Client: My target is chorismate mutase from Clostridiaceae, with this sequence: MYSIRGAITVERDTKEEVFTATTELFEKIVEENNLNIKDVFTIIFTATKDIKSAYPAEALRNIGLKHISYMCMQEMDVENSLNKCIRILVLVNGDKRQSEVKNVYLREAINLRPELNEGI

The starting design is a 65-residue minibinder: GAQELIALIRKYIEETKKQGGPKGEQKIATRRFYLALLKTQAADDPKDYAELVEEIRKRVEELMQ

Where does it sit?

Consultant: On a largely helical surface where the target's hydrophobic F19, F26, V30, I37, I63 and L65 are bordered by acidic E16, E17, E27 and E31 and basic K38 and K66. The binder lays its second helix across this site, with further contacts from the following loop and third helix. All structures and binding effects here are computed, and would need experiments to confirm them.

Client: Taking that design as the reference, what does T30I/K47E/D48E do to the binder?

Consultant: Predicted binding is sharply reduced. In the reference, binder T30 rests against target I63, binder D48 forms a salt bridge with target K38, and binder K47 has no lasting contact. Isoleucine and glutamate look like reasonable partners for those target residues, yet the variant has no reliable pose, and the contacts don't explain why.

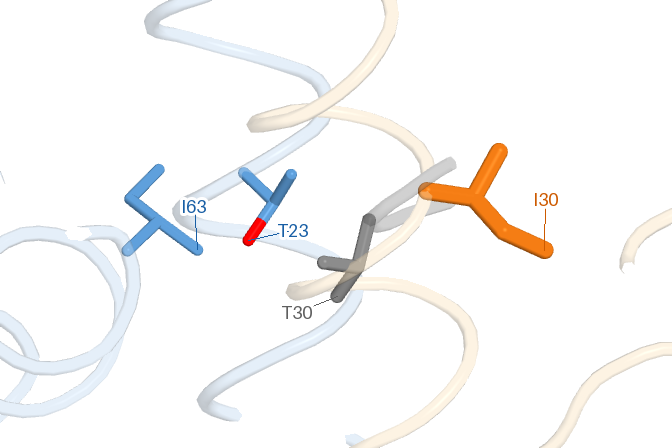
T30I near target T23 and I63, overlaid on the reference pose, with the old side chain gray, the new one orange and target residues blue. Only one of the repeated predictions is pictured each time, with dashes for its possible hydrogen bonds; some don't hold up in repeat predictions, and the text doesn't count them.

Client: What about E25R/T30I?

Consultant: The calculation strongly disfavors it. Binder E25, on the second helix, only grazes target T20. Arginine reverses its charge near an acidic stretch of the target, which sounds helpful, but no convincing complex emerges.

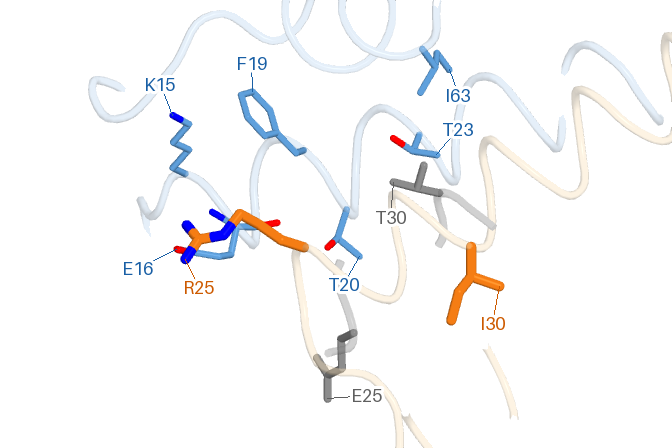
E25R/T30I overlaid on the reference pose, with target E16, F19, T20 and I63.

Client: And T30I/D48E?

Consultant: It is predicted to bind much more weakly, with no settled placement. This is the first variant without K47E, so that charge reversal isn't needed for the loss.

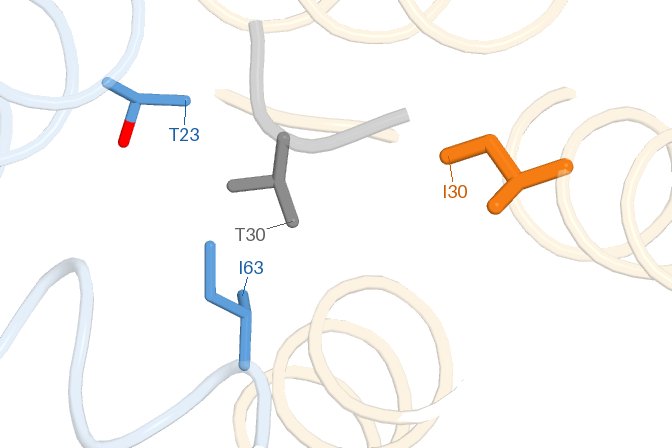
T30I overlaid on the reference pose, beside target T23 and I63.

Client: How does R32I/Q41E/E55R fare?

Consultant: The modelled interface deteriorates badly, leaving the pose uncertain. Binder R32 just brushes target E27 and binder E55 makes no stable contact, but binder Q41 hydrogen-bonds to the backbone of target L35 and I37. Glutamate lacks glutamine's hydrogen-bond donor, a plausible cause, although the other mutations may contribute.

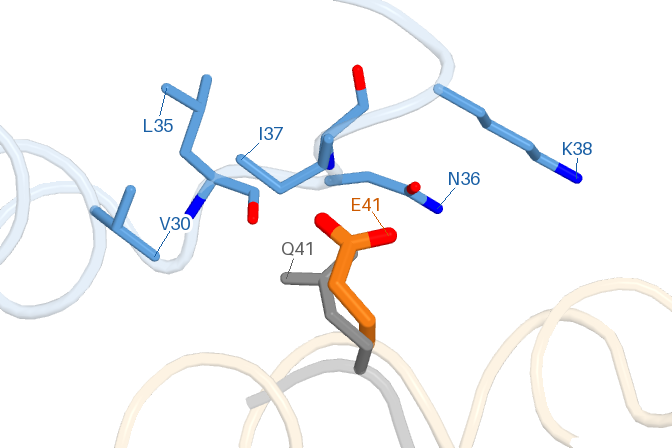
Q41E overlaid on the reference pose, near target L35, N36 and I37.

Client: What happens with E25R/T30I/D48E?

Consultant: Predicted binding is improved, and this becomes the reference. Binder I30 still packs against target I63, now with a more hydrophobic side chain, and the longer binder E48 keeps the salt bridge to target K38. Binder Y34 gains a hydrogen bond to the backbone of target I63, while binder R25 sits near the like-charged target R12. T30I with either partner alone was disfavored, so the gain belongs to the combination, and the contacts don't fully account for it.

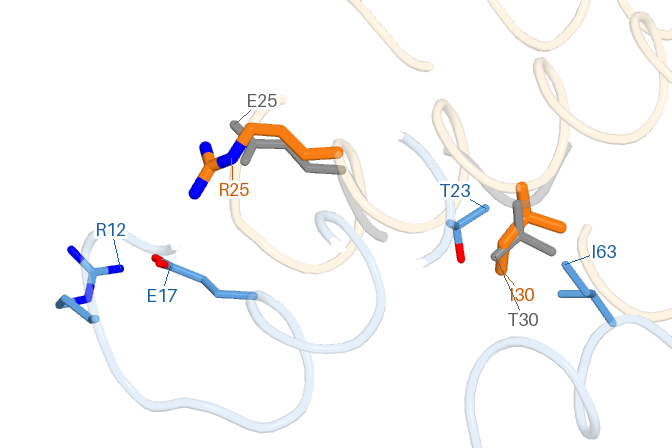
E25R/T30I with target R12, E17, T23 and I63.

Client: From that reference, what does R25K/Q26Y do?

Consultant: It is predicted to diminish binding greatly, and gives no dependable pose. Lysine preserves the charge at binder position 25. Binder Q26 lies against target F19, with a backbone hydrogen bond to target T20, and a rigid tyrosine ring may fit that space poorly.

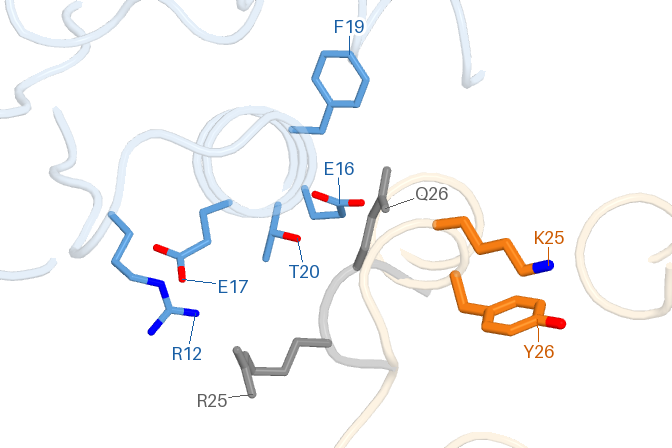
R25K/Q26Y overlaid on the reference pose, with target R12, E17, F19 and T20.

Client: And A29L/A36P/K39R?

Consultant: This variant is heavily disfavored by the calculation, which cannot place it with confidence. Binder A29 nestles against target T20 and T23, and binder A36 against target E27 and E31; binder K39 has no consistent partner. Leucine could crowd the interface, and proline could kink the helix that carries it.

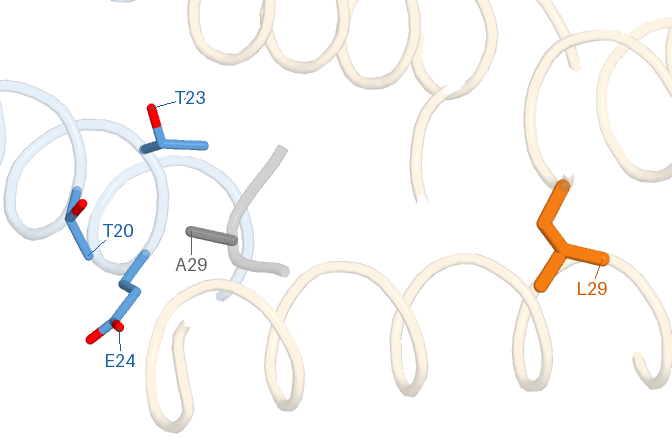
A29L overlaid on the reference pose, near target T20, T23 and E24.

Client: How about K11E/Q26V?

Consultant: Predicted binding falls steeply, with no clear pose. Binder K11, on the first helix, has no regular contact with the target. Valine at binder position 26 is short, branched and less suited to a helix, so it may lose glutamine's reach to target F19.

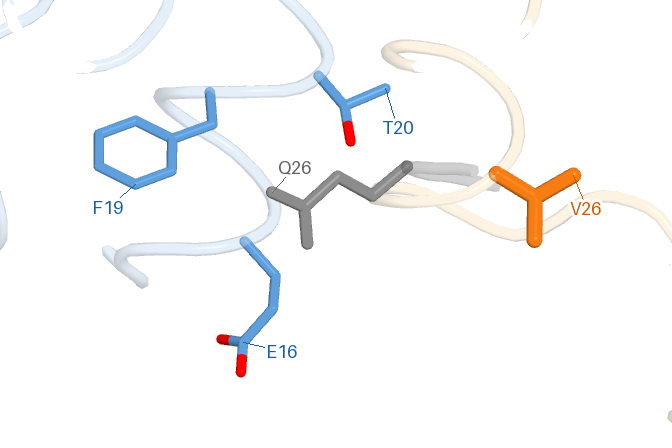
Q26V overlaid on the reference pose, with target E16, F19 and T20.

Client: What does A29L/R32L give?

Consultant: Far weaker predicted binding, and no trustworthy complex. Leucine again replaces the binder alanine facing target T20 and T23, where room may be limited. The binder also loses R32's positive charge near target E27, so the cause is ambiguous.

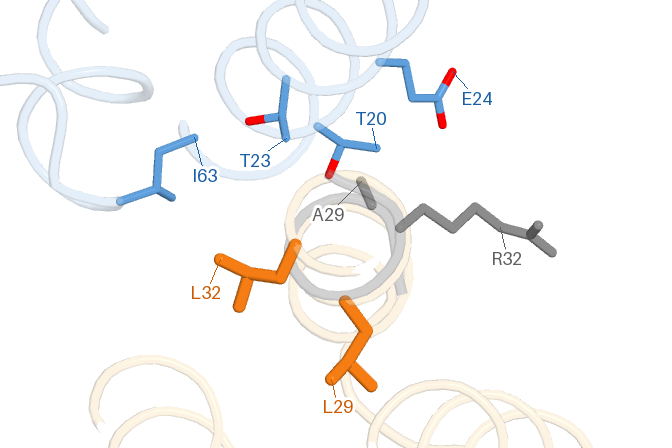
A29L/R32L overlaid on the reference pose, with target T20, T23, E24 and I63.

Client: And A29H/E48D/R59I?

Consultant: The modelled interface deteriorates severely, and the placement becomes unreliable. Histidine adds bulk at binder position 29, and aspartate shortens the binder's reach to target K38. Binder R59, on the third helix, hydrogen-bonds to the backbone of target N62 and packs against target I63 and G64. Isoleucine would relieve its repulsion with target K66, but cannot supply that side-chain hydrogen bond.

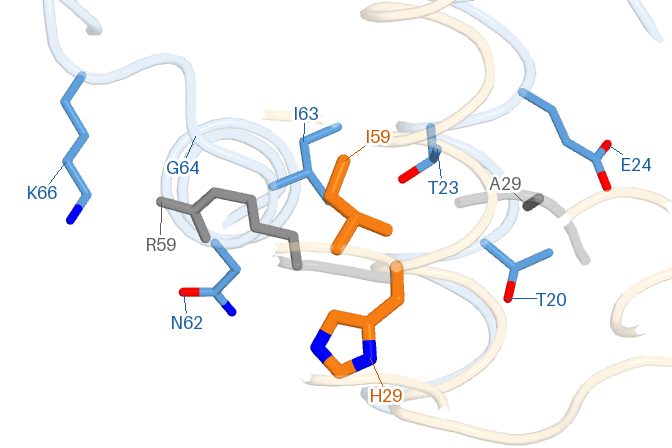
A29H/R59I overlaid on the reference pose, near target T20, T23, N62 and I63.

Client: What about R10K/Q41N?

Consultant: It is predicted to bind much more weakly. Binder position 10 has no persistent contact with either side chain. Binder N41 only skims target N36, I37 and K38, losing glutamine's hydrogen bonds to the backbone. Farther along, binder Q26 and A29 lose their contacts with target T20, and binder A36 with target E27. I infer that the shorter amide cannot hold the helix in place, though Q41N wasn't tried alone.

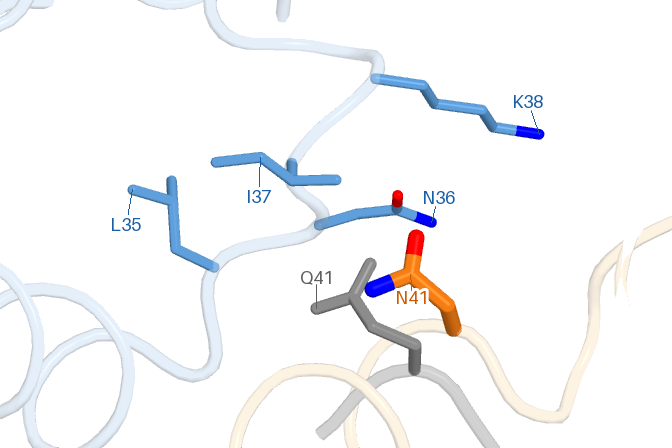
Q41N beside target L35, N36, I37 and K38.

Client: How does P22F/E48R compare?

Consultant: The calculation disfavors it by a wide margin and finds no firm pose. Binder P22 touches target E16, where phenylalanine would be much bulkier. Arginine at binder position 48 would turn the attraction to target K38 into repulsion.

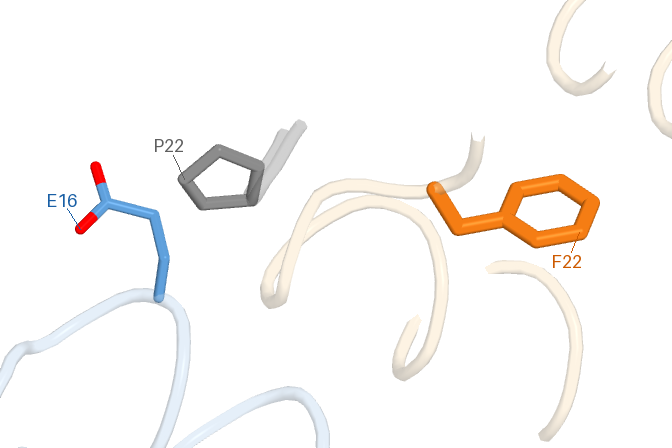
P22F overlaid on the reference pose, next to target E16.

Client: And F33M/Y34K/R59E?

Consultant: Predicted binding is drastically reduced, with the pose in doubt. Binder F33 packs against target F26, E27, I63 and L65, while binder Y34 and R59 both lean on target I63. Removing both rings and the arginine probably strips away much of the packing and hydrogen bonding around that residue.

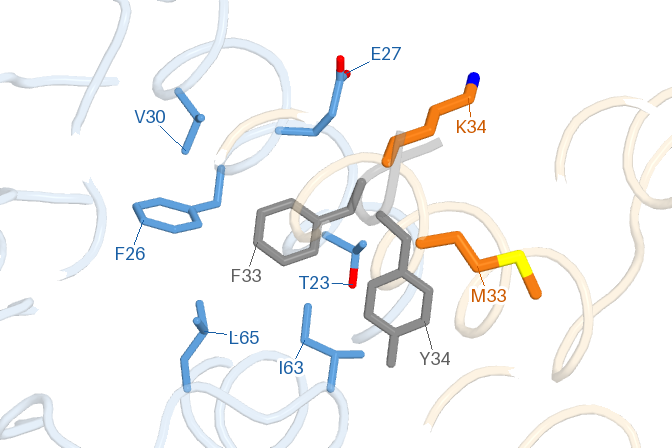
F33M/Y34K overlaid on the reference pose, with target F26, E27, I63 and L65.

Client: What is the effect of A29G/Y34E?

Consultant: It is predicted to diminish binding markedly, and no credible pose results. Glycine removes the binder methyl group that meets target T20 and T23, and loosens the helix. Glutamate puts a charge where the binder's tyrosine covered hydrophobic target I63. Either could be responsible.

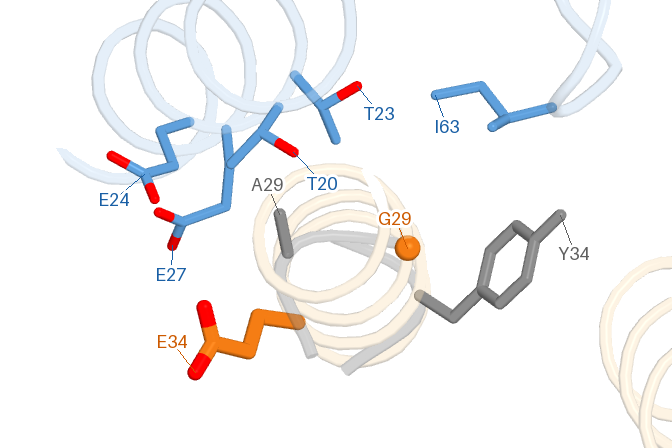
A29G/Y34E overlaid on the reference pose, with target T20, T23 and I63.

Client: How about A36L/K39E/Q41E?

Consultant: The modelled interface deteriorates greatly and loses its defined placement. Leucine may be too large for the binder's spot against target E27 and E31, the binder becomes more negative beside an acidic surface, and Q41E again removes the donor to the target backbone.

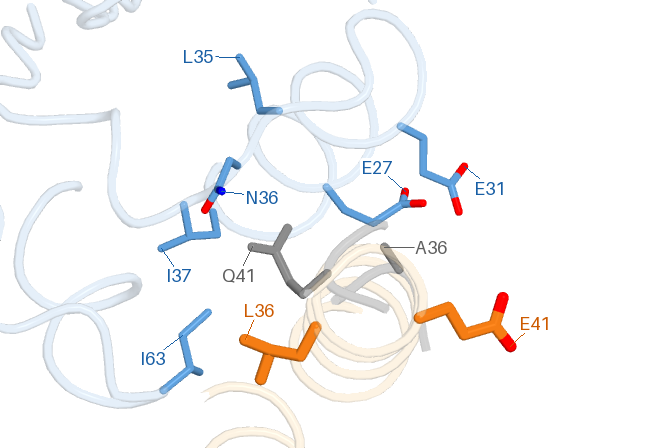
A36L/Q41E overlaid on the reference pose, near target E27, E31, L35 and I37.

Client: And R32I/Y34N/L37F?

Consultant: That variant is strongly disfavored by the calculation, with no assured pose. Asparagine offers target I63 far less packing surface than binder Y34 does. Phenylalanine may disturb the aliphatic fit between binder L37 and target I37, and the binder's charge near target E27 goes too.

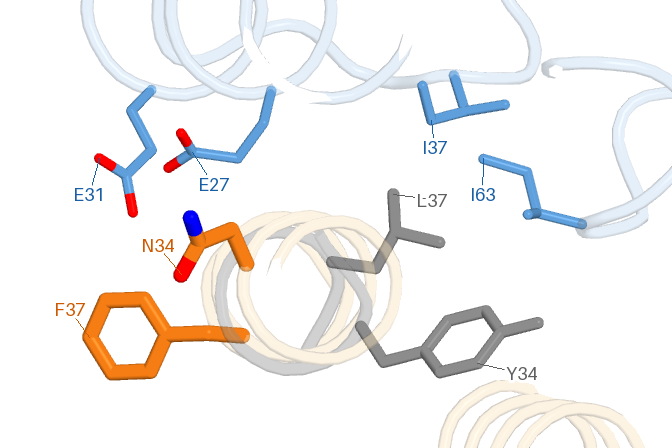
Y34N/L37F overlaid on the reference pose, with target E27, E31, I37 and I63.

Client: What does F33V/K39A do?

Consultant: Predicted binding drops a long way, and the complex is poorly defined. Since binder K39 has no fixed partner, suspicion falls on position 33, where valine is probably too small to span target F26, I63 and L65.

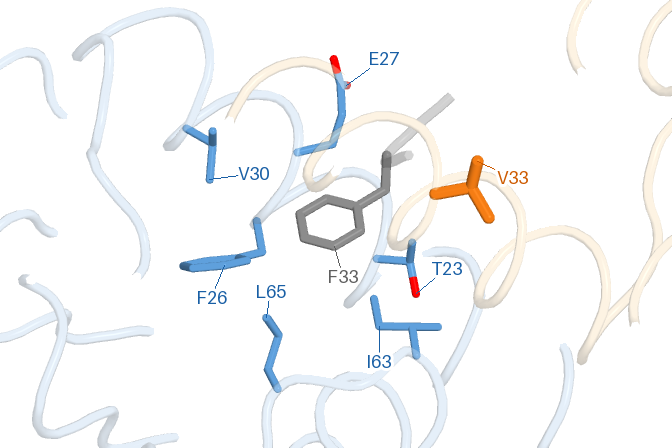
F33V overlaid on the reference pose, among target F26, V30, I63 and L65.

Client: And Q26M/F33L?

Consultant: It is predicted to bind far more weakly, again without a reliable pose. Methionine might suit target F19, and leucine keeps binder position 33 hydrophobic. Like methionine and valine there, however, leucine lacks the broad, flat ring, so shape may matter as well as hydrophobicity.

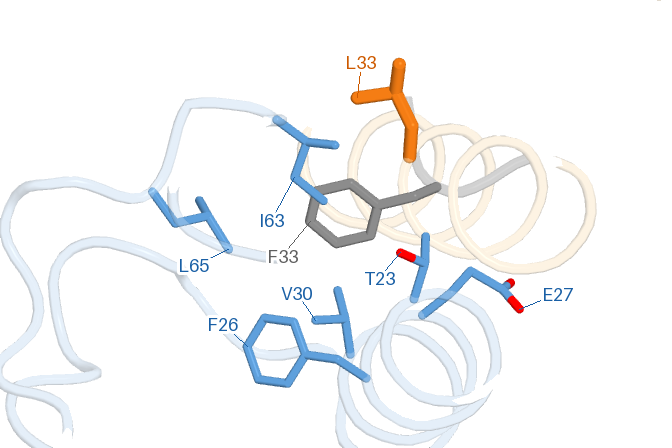
F33L overlaid on the reference pose, among target F26, E27, I63 and L65.

Client: What about D44G/K47E?

Consultant: It is predicted to boost binding substantially, and becomes the reference. Binder D44, in the loop after the second helix, gives up a hydrogen bond to target N36, and binder A36 loses touch with target E27. Neither G44 nor E47 holds a contact with the target, so their contacts don't explain the gain. Glycine might ease the binder's turn, or glutamate might complement target K38 from a distance; neither mutation was tried alone.

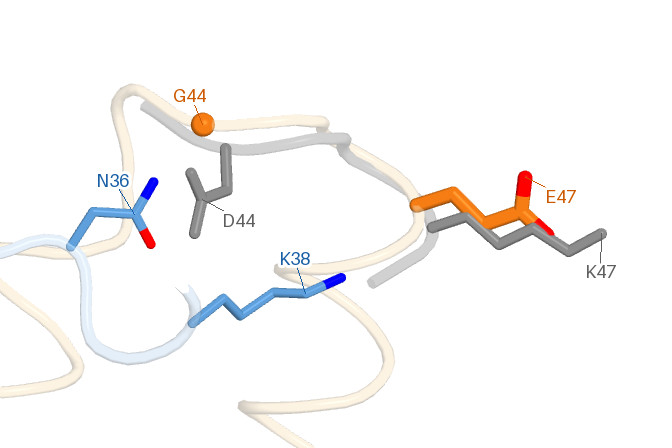
D44G/K47E with target N36 and K38.

Client: Which design comes out best overall?

Consultant: The one carrying E25R/T30I/D44G/K47E/D48E, which has a confident modelled interface and far better predicted binding than the start: GAQELIALIRKYIEETKKQGGPKGRQKIAIRRFYLALLKTQAAGDPEEYAELVEEIRKRVEELMQ

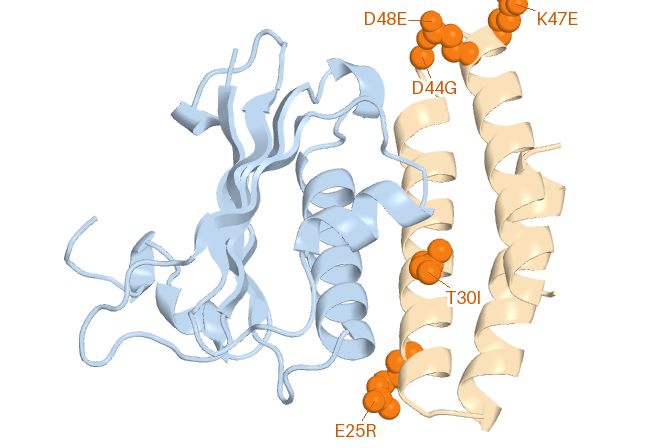
The final complex, with the target pale blue, the binder pale orange and side chains that differ from the start as orange spheres.

Client: So what does this target want from a binder?

Consultant: The predictions favor a helix with a hydrophobic center: binder F33 against target F26, I63 and L65, binder I30 and Y34 on target I63, and binder L37 and T40 on target I37 and V30. Small alanines suit binder positions 29 and 36, while binder P22 and Q26 meet target E16 and F19.

Around that center, they favor side chains that reach the target's backbone: binder Q41 to target L35 and I37, binder Y34 to target I63, and binder R59 to target N62. Complementary charges flank it, with binder R25 pairing with target E17 in the final model and binder E48 with target K38. Glycine at binder position 44 and glutamate at 47 are favored together.

The calculations argue against replacing the binder's aromatic rings at 33 and 34, enlarging or removing its alanine side chains at the interface, shortening or charging Q41, and making position 48 positive. Every variant combined mutations, so these preferences are inferences, and a mutation from a disfavored combination can still belong in a favored one.